# Nanobody substitutions against a Mycobacteriales enoyl-CoA hydratase

The target was an enoyl-CoA hydratase from Mycobacteriales, possibly one domain of the full protein. The binder was a 120-residue nanobody, numbered sequentially rather than by an antibody scheme. All structures and binding outcomes were predicted by computation, and none was measured.

Target sequence: MNHVRTQDFSVIRCASADGIRHIQLSDAERNNTLGPQMVMELRTAIEKSTASETLLFSAEGRNFCAGGDHDELAKLSTDEFRAYVTGLKSLFGEILTASPSVVCVQRAAVGGGAELALRADLILAGDDAYFQFPQLSVGARVGAETLALLISRVGLGKARRWCLTGERIDAPSALKAGLIDDVVEPSELLSVGTDLAKKLAELSGAGVSRFKSTVNSLIVPADHSGIAVR

Starting nanobody: EVQLVESGGGLVQAGGSLRLSCAASGFTLSNSNAYWYRQAPGKEREWVAAIVFGGYPYYADSVKGRFTISRDNSKNTVYLQMNSLKPEDTAVYYCNVLVFIDEFDITDYWGQGTQVTVSS

Backbone model:
């Protein structure tokens, strides 16, 4: 099957097979930064998935996703930056509310990259993976939606510590705290993730949709999640 | 009431310098992105410089090396130091600040502009 038959993607690759929509970050030279092009292409790939498909996210190259690139984002006009933020909100919301999802993380998931991984239903990591929430150290914010997901997984204490220190969280520590669901050998990461996605694809779509809606309503307040007004 | 007030514009000979100020009231600049734009008569508004949260400055190629953007958080003010001015720098200069209300909820404010005229 040709991974890019119907759309000319530049920073991702995707394919559908066996009830799985596999979406692979493929901008390895830039550490798969979550820039405007990446956001747009990820949204397109999710939009083109069918309701019966389980989403499988993975990344090519050394790192999963280094988050936003400050140099690239600073060059955006105000209107372009607003469009970027709106697109990012839509992407994260679509992952939270769409078909079941599994994310496979190798090495770095940093800032927006960690936030992206947190939107998946199930998070698998290679034993070489690490997570980092450095937003406060660079004068940025960790949004309320991300904080709600993080606190729900690891509790208030770990969530505060990690965001305040910006410390690197290795895979064993992430698993112990509940940030991720499993740790595997890097060479087996994609195959284990694929098998898990196949299991999710066997579930009733309506049942899963209701389950996710209920979970999200208990954890993430509707449409007004996280007001950081100054 | 939220306000951005630019000042420091004027008439200057080519090769001269001006310092523009943008004083903000009604919100705090420290967690915002600040921009300078300019618009010459009959032309589209163009981006000149930015200072993002974290304090890193960025510049359009046409002004790099000649202009310096800075921010003084204690005075809630953004500055644009313009050196080695050229006639093509003649424009109305606008301050624009993008403020995060929430992770995904942003708004921006514009100043009224200040005229810079560089005579040959």
């Amino acid at each position: 099957m040709n991974h890019v038959r119907t759309q000319d993607f530049s920073v991702i690759r995707c394919a559908s097979a066996d009830g799985i929509r596999h979406i692979q970050l493929s901008d390895a030279e830039r550490n798969n930064t979550l820039g405007p092009q990446m956001v747009m292409e990820l949204r397109t790939a999710i939009e083109k998935s069918t309701a019966s498909e389980t989403l499988l996210f993975s990344a090519e190259g050394r790192n999963f996703c280094a988050g936003g690139d400050h140099d690239e984002l600073a060059k955006l006009s105000t209107d372009e930056f607003r469009a970027y933020v709106t697109g990012l909100k839509s992407l994260f919301g679509e992952i939270l509310t769409a078909s079941p999802s599994v994310v496979c993380v190798q090495r770095a998931a940093v800032g927006g990259g960690a936030e992206l991984a947190l939107r998946a239903d199930l998070i698998l990591a290679g034993d070489d993976a690490y997570f980092q929430f450095p937003q406060l150290s660079v004068g940025a914010r960790v949004g309320a939606e991300t904080l709600a997901l993080l606190i729900s997984r690891v509790g208030l204490g770990k969530a505060r510590r990690w965001c305040l220190t910006g410390e690197r969280i290795d895979a064993p520590s992430a698993l112990k705290a509940g940030l991720i669901d499993d740790v595997v050998e890097p060479s087996e990461l994609l195959s284990v993730g694929t098998d898990l996605a196949k299991k999710l694809a066997e579930l009733s779509g309506a049942g899963v949709s209701r389950f996710k809606s209920t979970v999200n309503s208990l954890i993430v307040p509707a449409d007004h999640s996280g007001i950081a007004v100054r | 009431e939220v306000q951005l007030v630019e000042s420091g514009g004027g008439l200057v000979q080519a090769g001269g310098s001006l310092r523009l100020s943008c004083a903000a009231s009604g919100f705090t600049l420290s967690n915002s992105n600040a921009y300078w734009y300019r618009q010459a008569p009959g032309k589209e508004r163009e981006w000149v410089a930015a200072i993002v949260f974290g304090g890193y400055p960025y510049y359009a190629d046409s002004v790099k090396g000649r202009f310096t953007i800075s921010r003084d958080n204690s005075k809630n003010t953004v500055y644009l130091q313009m050196n080695s001015l050229k006639p093509e720098d003649t424009a109305v200069y606008y301050c624009n600040v993008l403020v995060f209300i929430d992770e995904f909820d942003i708004t921006d404010y514009w100043g009224q502009g200040t005229q810079v005229t560089v005579s040959s």

The target site comprised a helical surface running from His70 to Phe92 and a partly looped segment from Leu136 to Thr146. The starting nanobody's CDR2 reached Asp71, Ala74, Gly139 and Ala140, while CDR3 covered Thr78, Phe81 and the residues toward Phe92. Each trial modified the working design, the best sequence up to that point, and was compared with it. All substitutions were in the binder.

## Trial 1: A50D + N96R + F104I

A50D + N96R + F104I scored below the starting nanobody. In CDR3, Asn96 had hydrogen-bonded to target Thr78, and Phe104 had rested against target Leu88, Lys89 and Phe92. The variant could not be placed reliably, but a bulky arginine and a missing ring may have disturbed both patches.

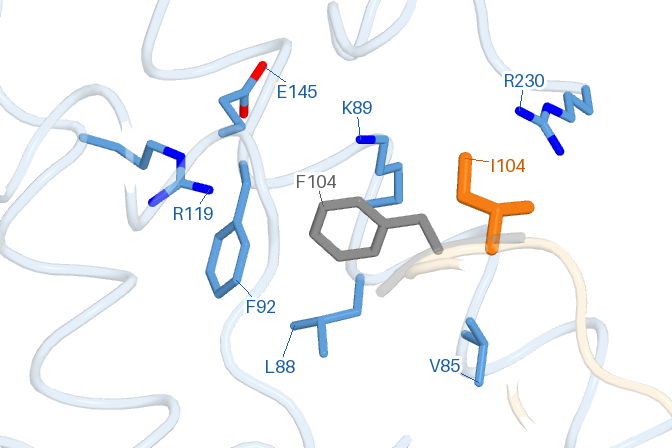
F104I near target Leu88, Lys89 and Phe92, with the old side chain gray, the new one orange and the target blue. These views use one predicted model apiece and draw its polar contacts as dashes; the description keeps to bonds found in a majority of the models.

## Trial 2: V52I + G54R + I106L

V52I + G54R + I106L was predicted to bind far better and became the working design. In CDR2, the longer Ile52 added target Leu73 to its Ala74 contact, and Arg54 hydrogen-bonded to the backbone of target Ser137 and Val138, which glycine had only grazed. Binder Phe53 gained target His70, Leu73 and Phe81. Leu106 kept the same partners, target Arg82 and Val85, suggesting that the gain came from CDR2.

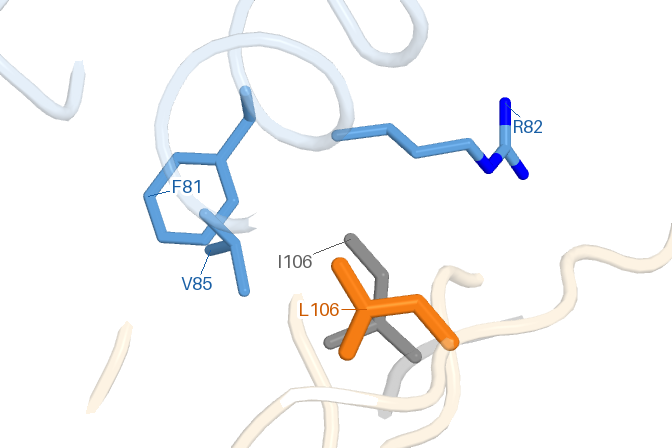
I106L beside target Phe81, Arg82 and Val85.

## Trial 3: S32E + N33Y + Y35T + R54I

S32E + N33Y + Y35T + R54I was expected to be a weaker binder. In CDR1, Glu32 made no lasting contact and Tyr33 reached target Phe81, but the short Thr35 lost target Thr78. Ile54 kept the backbone bond to target Val138 but not the bond to Ser137.

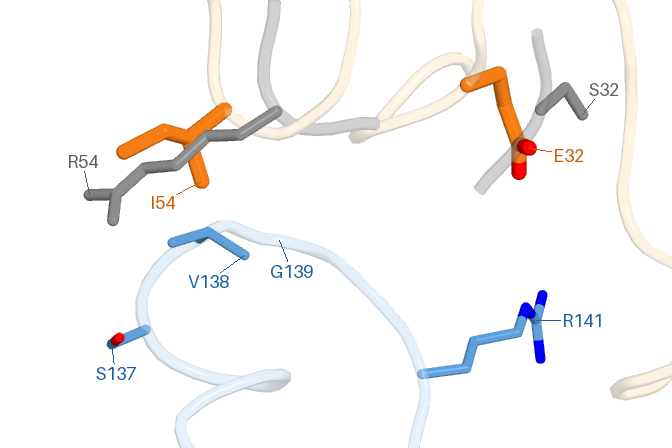
R54I and S32E with target Ser137, Val138, Gly139 and Arg141.

## Trial 4: I52L + F53Y + F100Y + E103Y

I52L + F53Y + F100Y + E103Y scored far below the working design. Binder Glu103 had lain near target Glu115, yet removing that like-charge pairing brought no net benefit here. Ile52, Phe53 and Phe100 had all made nonpolar contacts, and without a dependable model the loss could not be assigned.

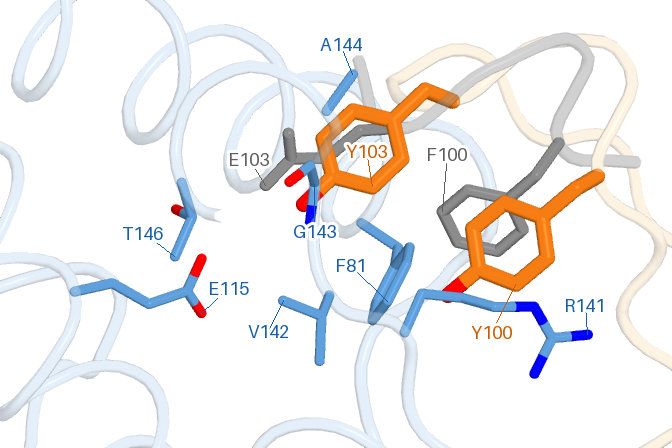
E103Y and F100Y with target Phe81, Glu115, Arg141 and Gly143.

## Trial 5: Y35V + Y58L + L98I

Y35V + Y58L + L98I was predicted to destabilize the complex greatly. Binder Tyr35 and Leu98 had shared target Thr78, and Tyr58 had covered target Ala74 and Lys75. The new arrangement was uncertain, although β-branched side chains at 35 and 98 may have fitted poorly around Thr78.

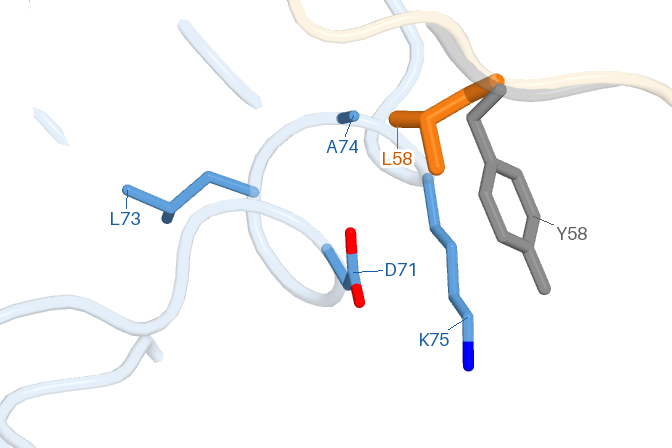
Y58L, laid onto the earlier design's pose, near target Ala74 and Lys75.

## Trial 6: A50L + F53Y + Y56F

A50L + F53Y + Y56F was predicted to bind much worse. Leu50 took up target Ala74, while neighboring Ile52 lost both Ala74 and Leu73, possibly through crowding. Tyr53 retained only target Gly139, and Phe56 left target His70 and Val138, so much of CDR2 disengaged.

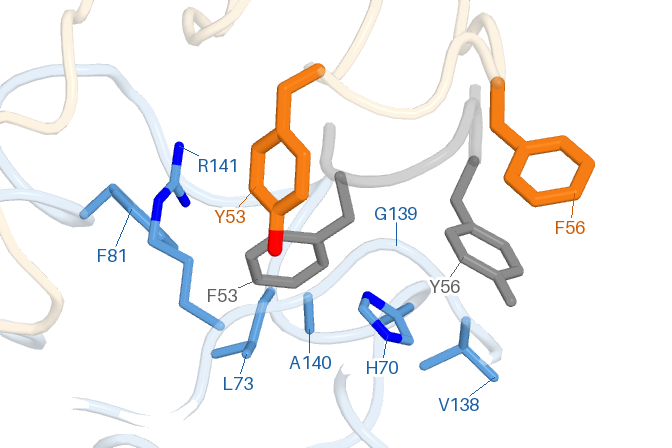
F53Y and Y56F with target His70, Phe81, Val138 and Gly139.

## Trial 7: N33Y + L98Y + E103F + F104S

N33Y + L98Y + E103F + F104S was expected to be a far weaker binder. No reliable binding geometry emerged. Serine was probably too small and polar to replace Phe104 against target Val85, Leu88 and Lys89, and tyrosine may have overfilled the space of Leu98 beside target Phe81.

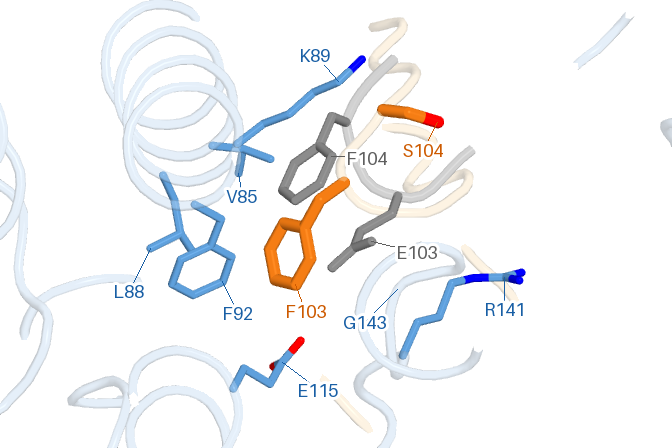
E103F and F104S with target Val85, Leu88, Lys89 and Glu115.

## Trial 8: R54N + Y58G + F100W

R54N + Y58G + F100W scored above the working design and replaced it. Asn54 traded the target backbone bonds for a hydrogen bond to target His70, and Trp100 kept target Phe81 and Arg141. Gly58 gave up most of the tyrosine's contact, but framework Trp47 now met target Lys75 and Tyr35 added target Ser77. Removing the ring may have let the framework settle closer.

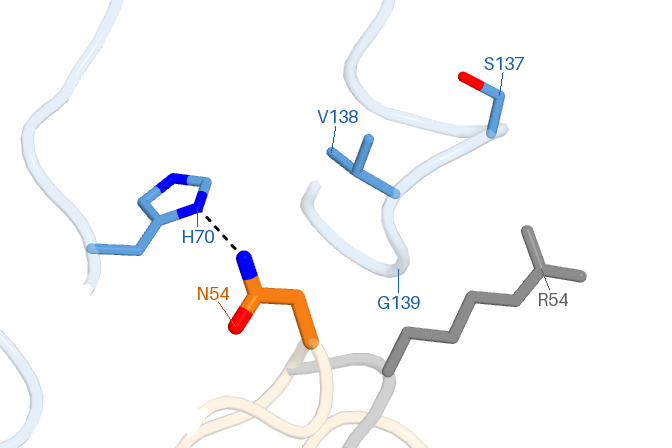
R54N with target His70, Ser137 and Val138.

## Trial 9: N31Y + Y35V + I52T + I101P

N31Y + Y35V + I52T + I101P was predicted to destabilize the complex substantially. The smaller Val35 lost target Ser77 and most contact with Thr78, while polar Thr52 lost target His70 and Leu73. Tyr31 only brushed the target loop, and a new backbone bond from Pro101 to target Arg141 evidently did not compensate.

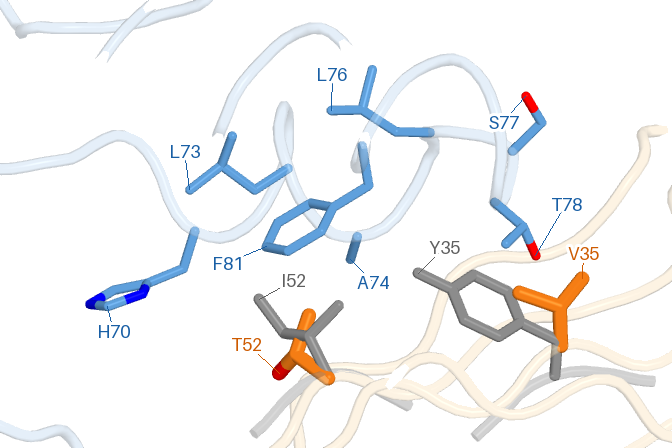
I52T and Y35V with target His70, Leu73, Ser77 and Thr78.

## Trial 10: L98G + F104H + D108G

L98G + F104H + D108G scored far below the working design. The glycines removed the Leu98 side chain from target Thr78 and Phe81 and eliminated the Asp108 salt bridge to target Arg82. Histidine was also more polar than Phe104. Any of these could have mattered, as the variant had no trustworthy placement.

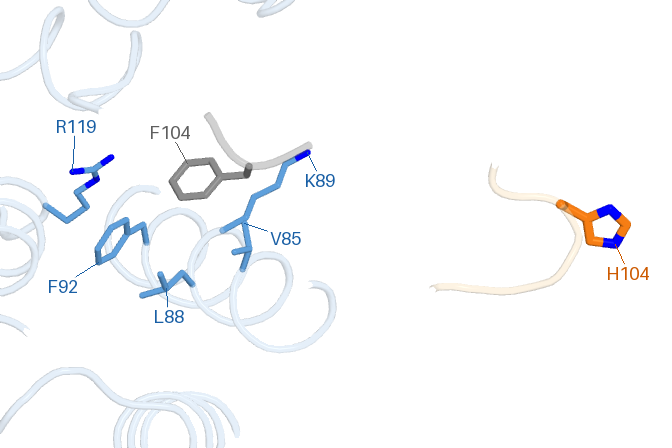
F104H, laid onto the earlier design's pose, near target Val85, Leu88 and Phe92.

## Trial 11: N31F + F53Y + N54R + W100F

N31F + F53Y + N54R + W100F was predicted to stabilize the complex and was carried forward. Phe31 spread over target Leu136, Gly139, Ala140 and Arg141, where asparagine had hardly reached, making it a plausible contributor. Tyr53 added target His70, to which Tyr56 now hydrogen-bonded. Arg54 regained the Val138 backbone bond, and Phe100 formed one to target Arg141. F53Y had also appeared in two poorly scoring variants, so its value may have depended on context.

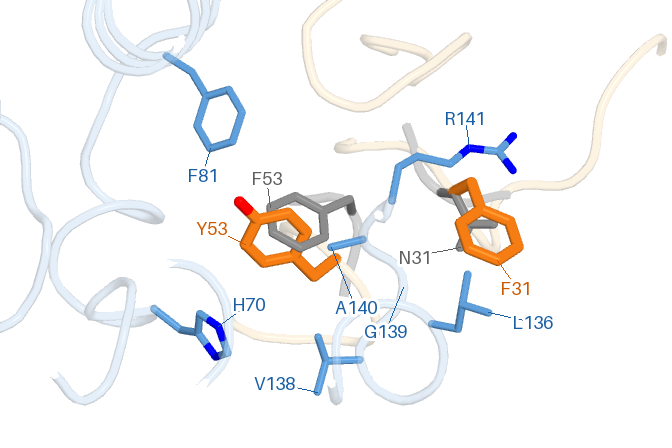
F53Y and N31F with target His70, Phe81, Leu136 and Arg141.

## Trial 12: S32M + Y53F + R54N + P57S

S32M + Y53F + R54N + P57S was predicted to bind worse. Met32 and Ser57 made little or no contact. Phe53 lost target His70, and Asn54 again swapped target Val138 for His70. Binder Phe31 lost Leu136, Ala140 and Arg141, suggesting a looser hold on the target loop.

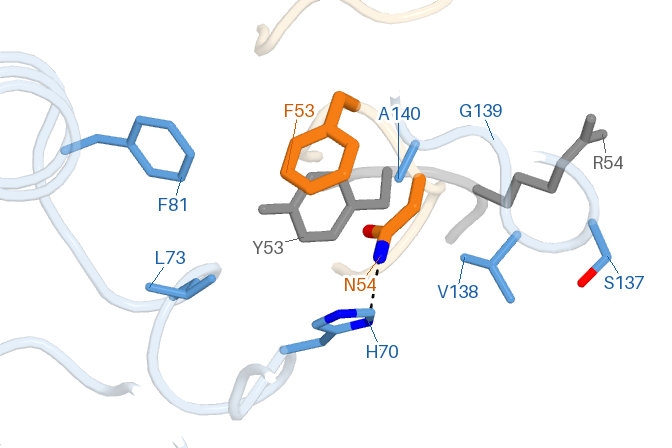
Y53F and R54N with target His70, Phe81 and Val138.

## Trial 13: R54K + G58E + F104V

R54K + G58E + F104V was expected to be a much weaker binder. Lysine preserved the charge at 54, but glutamate added bulk and charge near target Ala74, and valine shrank the side chain facing target Val85 through Phe92. The model was too uncertain to separate these effects.

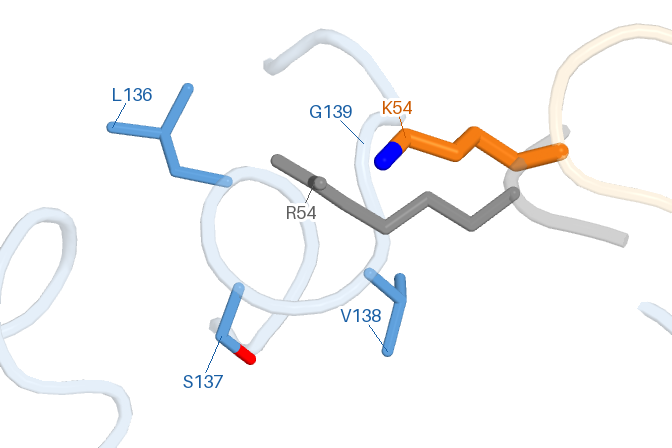
R54K beside target Leu136, Ser137, Val138 and Gly139.

## Trial 14: Y35H + Y56R + F100Y

Y35H + Y56R + F100Y scored far below the working design. The replaced rings had contacted target Ser77 and Thr78, His70, and Phe81, respectively. Each replacement was more polar, which may have hindered burial, but no credible complex was available to show this.

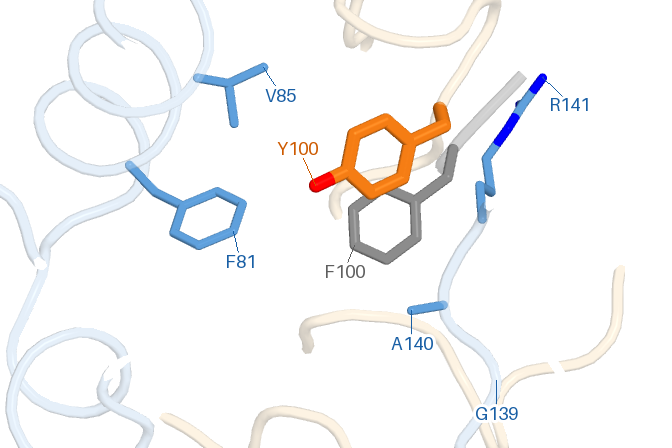
F100Y near target Phe81, Val85 and Arg141.

## Trial 15: Y53L + Y56R + F104I

Y53L + Y56R + F104I was predicted to destabilize the complex. Leu53 lost target Phe81, Ile104 kept only target Lys89, and Phe31 lost much of the target loop. New salt bridges, from Arg56 to target Asp71 and Glu103 to target Lys89, apparently did not offset the lost nonpolar contact.

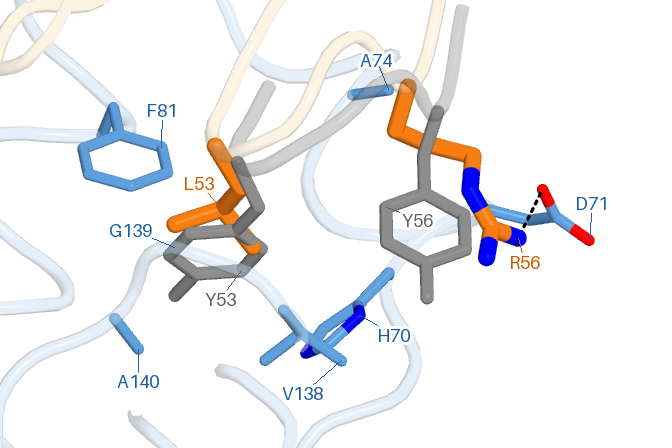
Y53L and Y56R with target His70, Asp71 and Phe81.

## Trial 16: Y53R + G58N + E103I

Y53R + G58N + E103I was predicted to bind far worse. Arg53 lost target His70 and Phe81, and Asn58 pressed against target Ala74 and Lys75. Ile103 removed the like charge near target Glu115 but also the hydrogen bond to the Gly143 backbone. Binder Phe31 again lost most of its contacts.

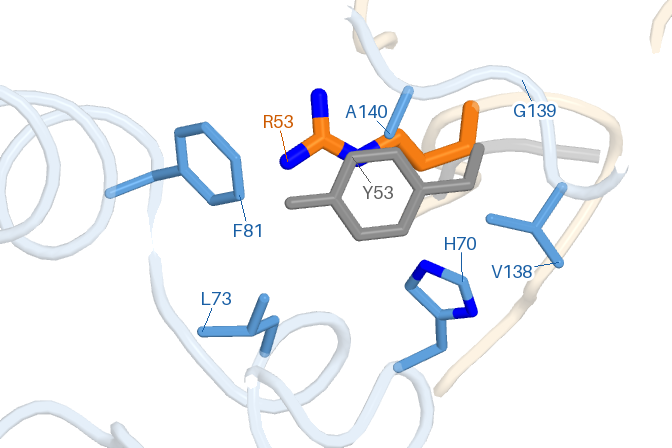
Y53R with target His70, Phe81, Gly139 and Ala140.

## Final design

The best design came from trial 11 and was predicted to bind far better than the start, with a confidently modelled interface. Its net substitutions were N31F + V52I + F53Y + G54R + Y58G + I106L.

Final sequence: EVQLVESGGGLVQAGGSLRLSCAASGFTLSFSNAYWYRQAPGKEREWVAAIIYRGYPGYADSVKGRFTISRDNSKNTVYLQMNSLKPEDTAVYYCNVLVFIDEFDLTDYWGQGTQVTVSS

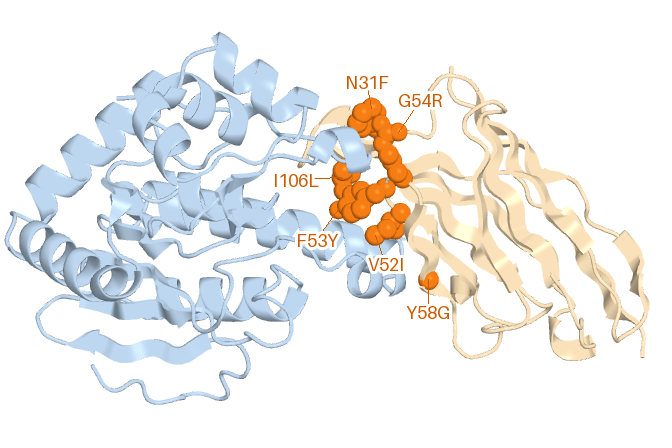
The final complex, with the target pale blue, the binder pale orange and side chains differing from the start as orange spheres.

## Binder requirements

Because no substitution was tried alone, these preferences were inferences. The predictions favored aromatic binder residues across the site: Phe31 on the target loop around Gly139, Tyr53 and Tyr56 at His70, Phe100 on Phe81, and Phe104 from Val85 to Phe92. Tryptophan at 100 and phenylalanine at 53 also appeared in improved designs. Target Thr78 was best surrounded by binder Tyr35, Tyr37, Asn96 and Leu98, with Asp108 pairing with nearby Arg82. Near target Ala74, the predictions favored nonpolar Ile52 and small residues at 50 and 58. Position 54 accommodated arginine at Val138 or asparagine at His70, depending on context.

The predictions argued against smaller or more polar residues at 35 and 104, replacing Leu98 or Tyr56, tyrosine at 100, and trading aromatic contact for salt bridges. Every variant that replaced Glu103 with a bulky uncharged residue also scored far lower, despite its proximity to target Glu115.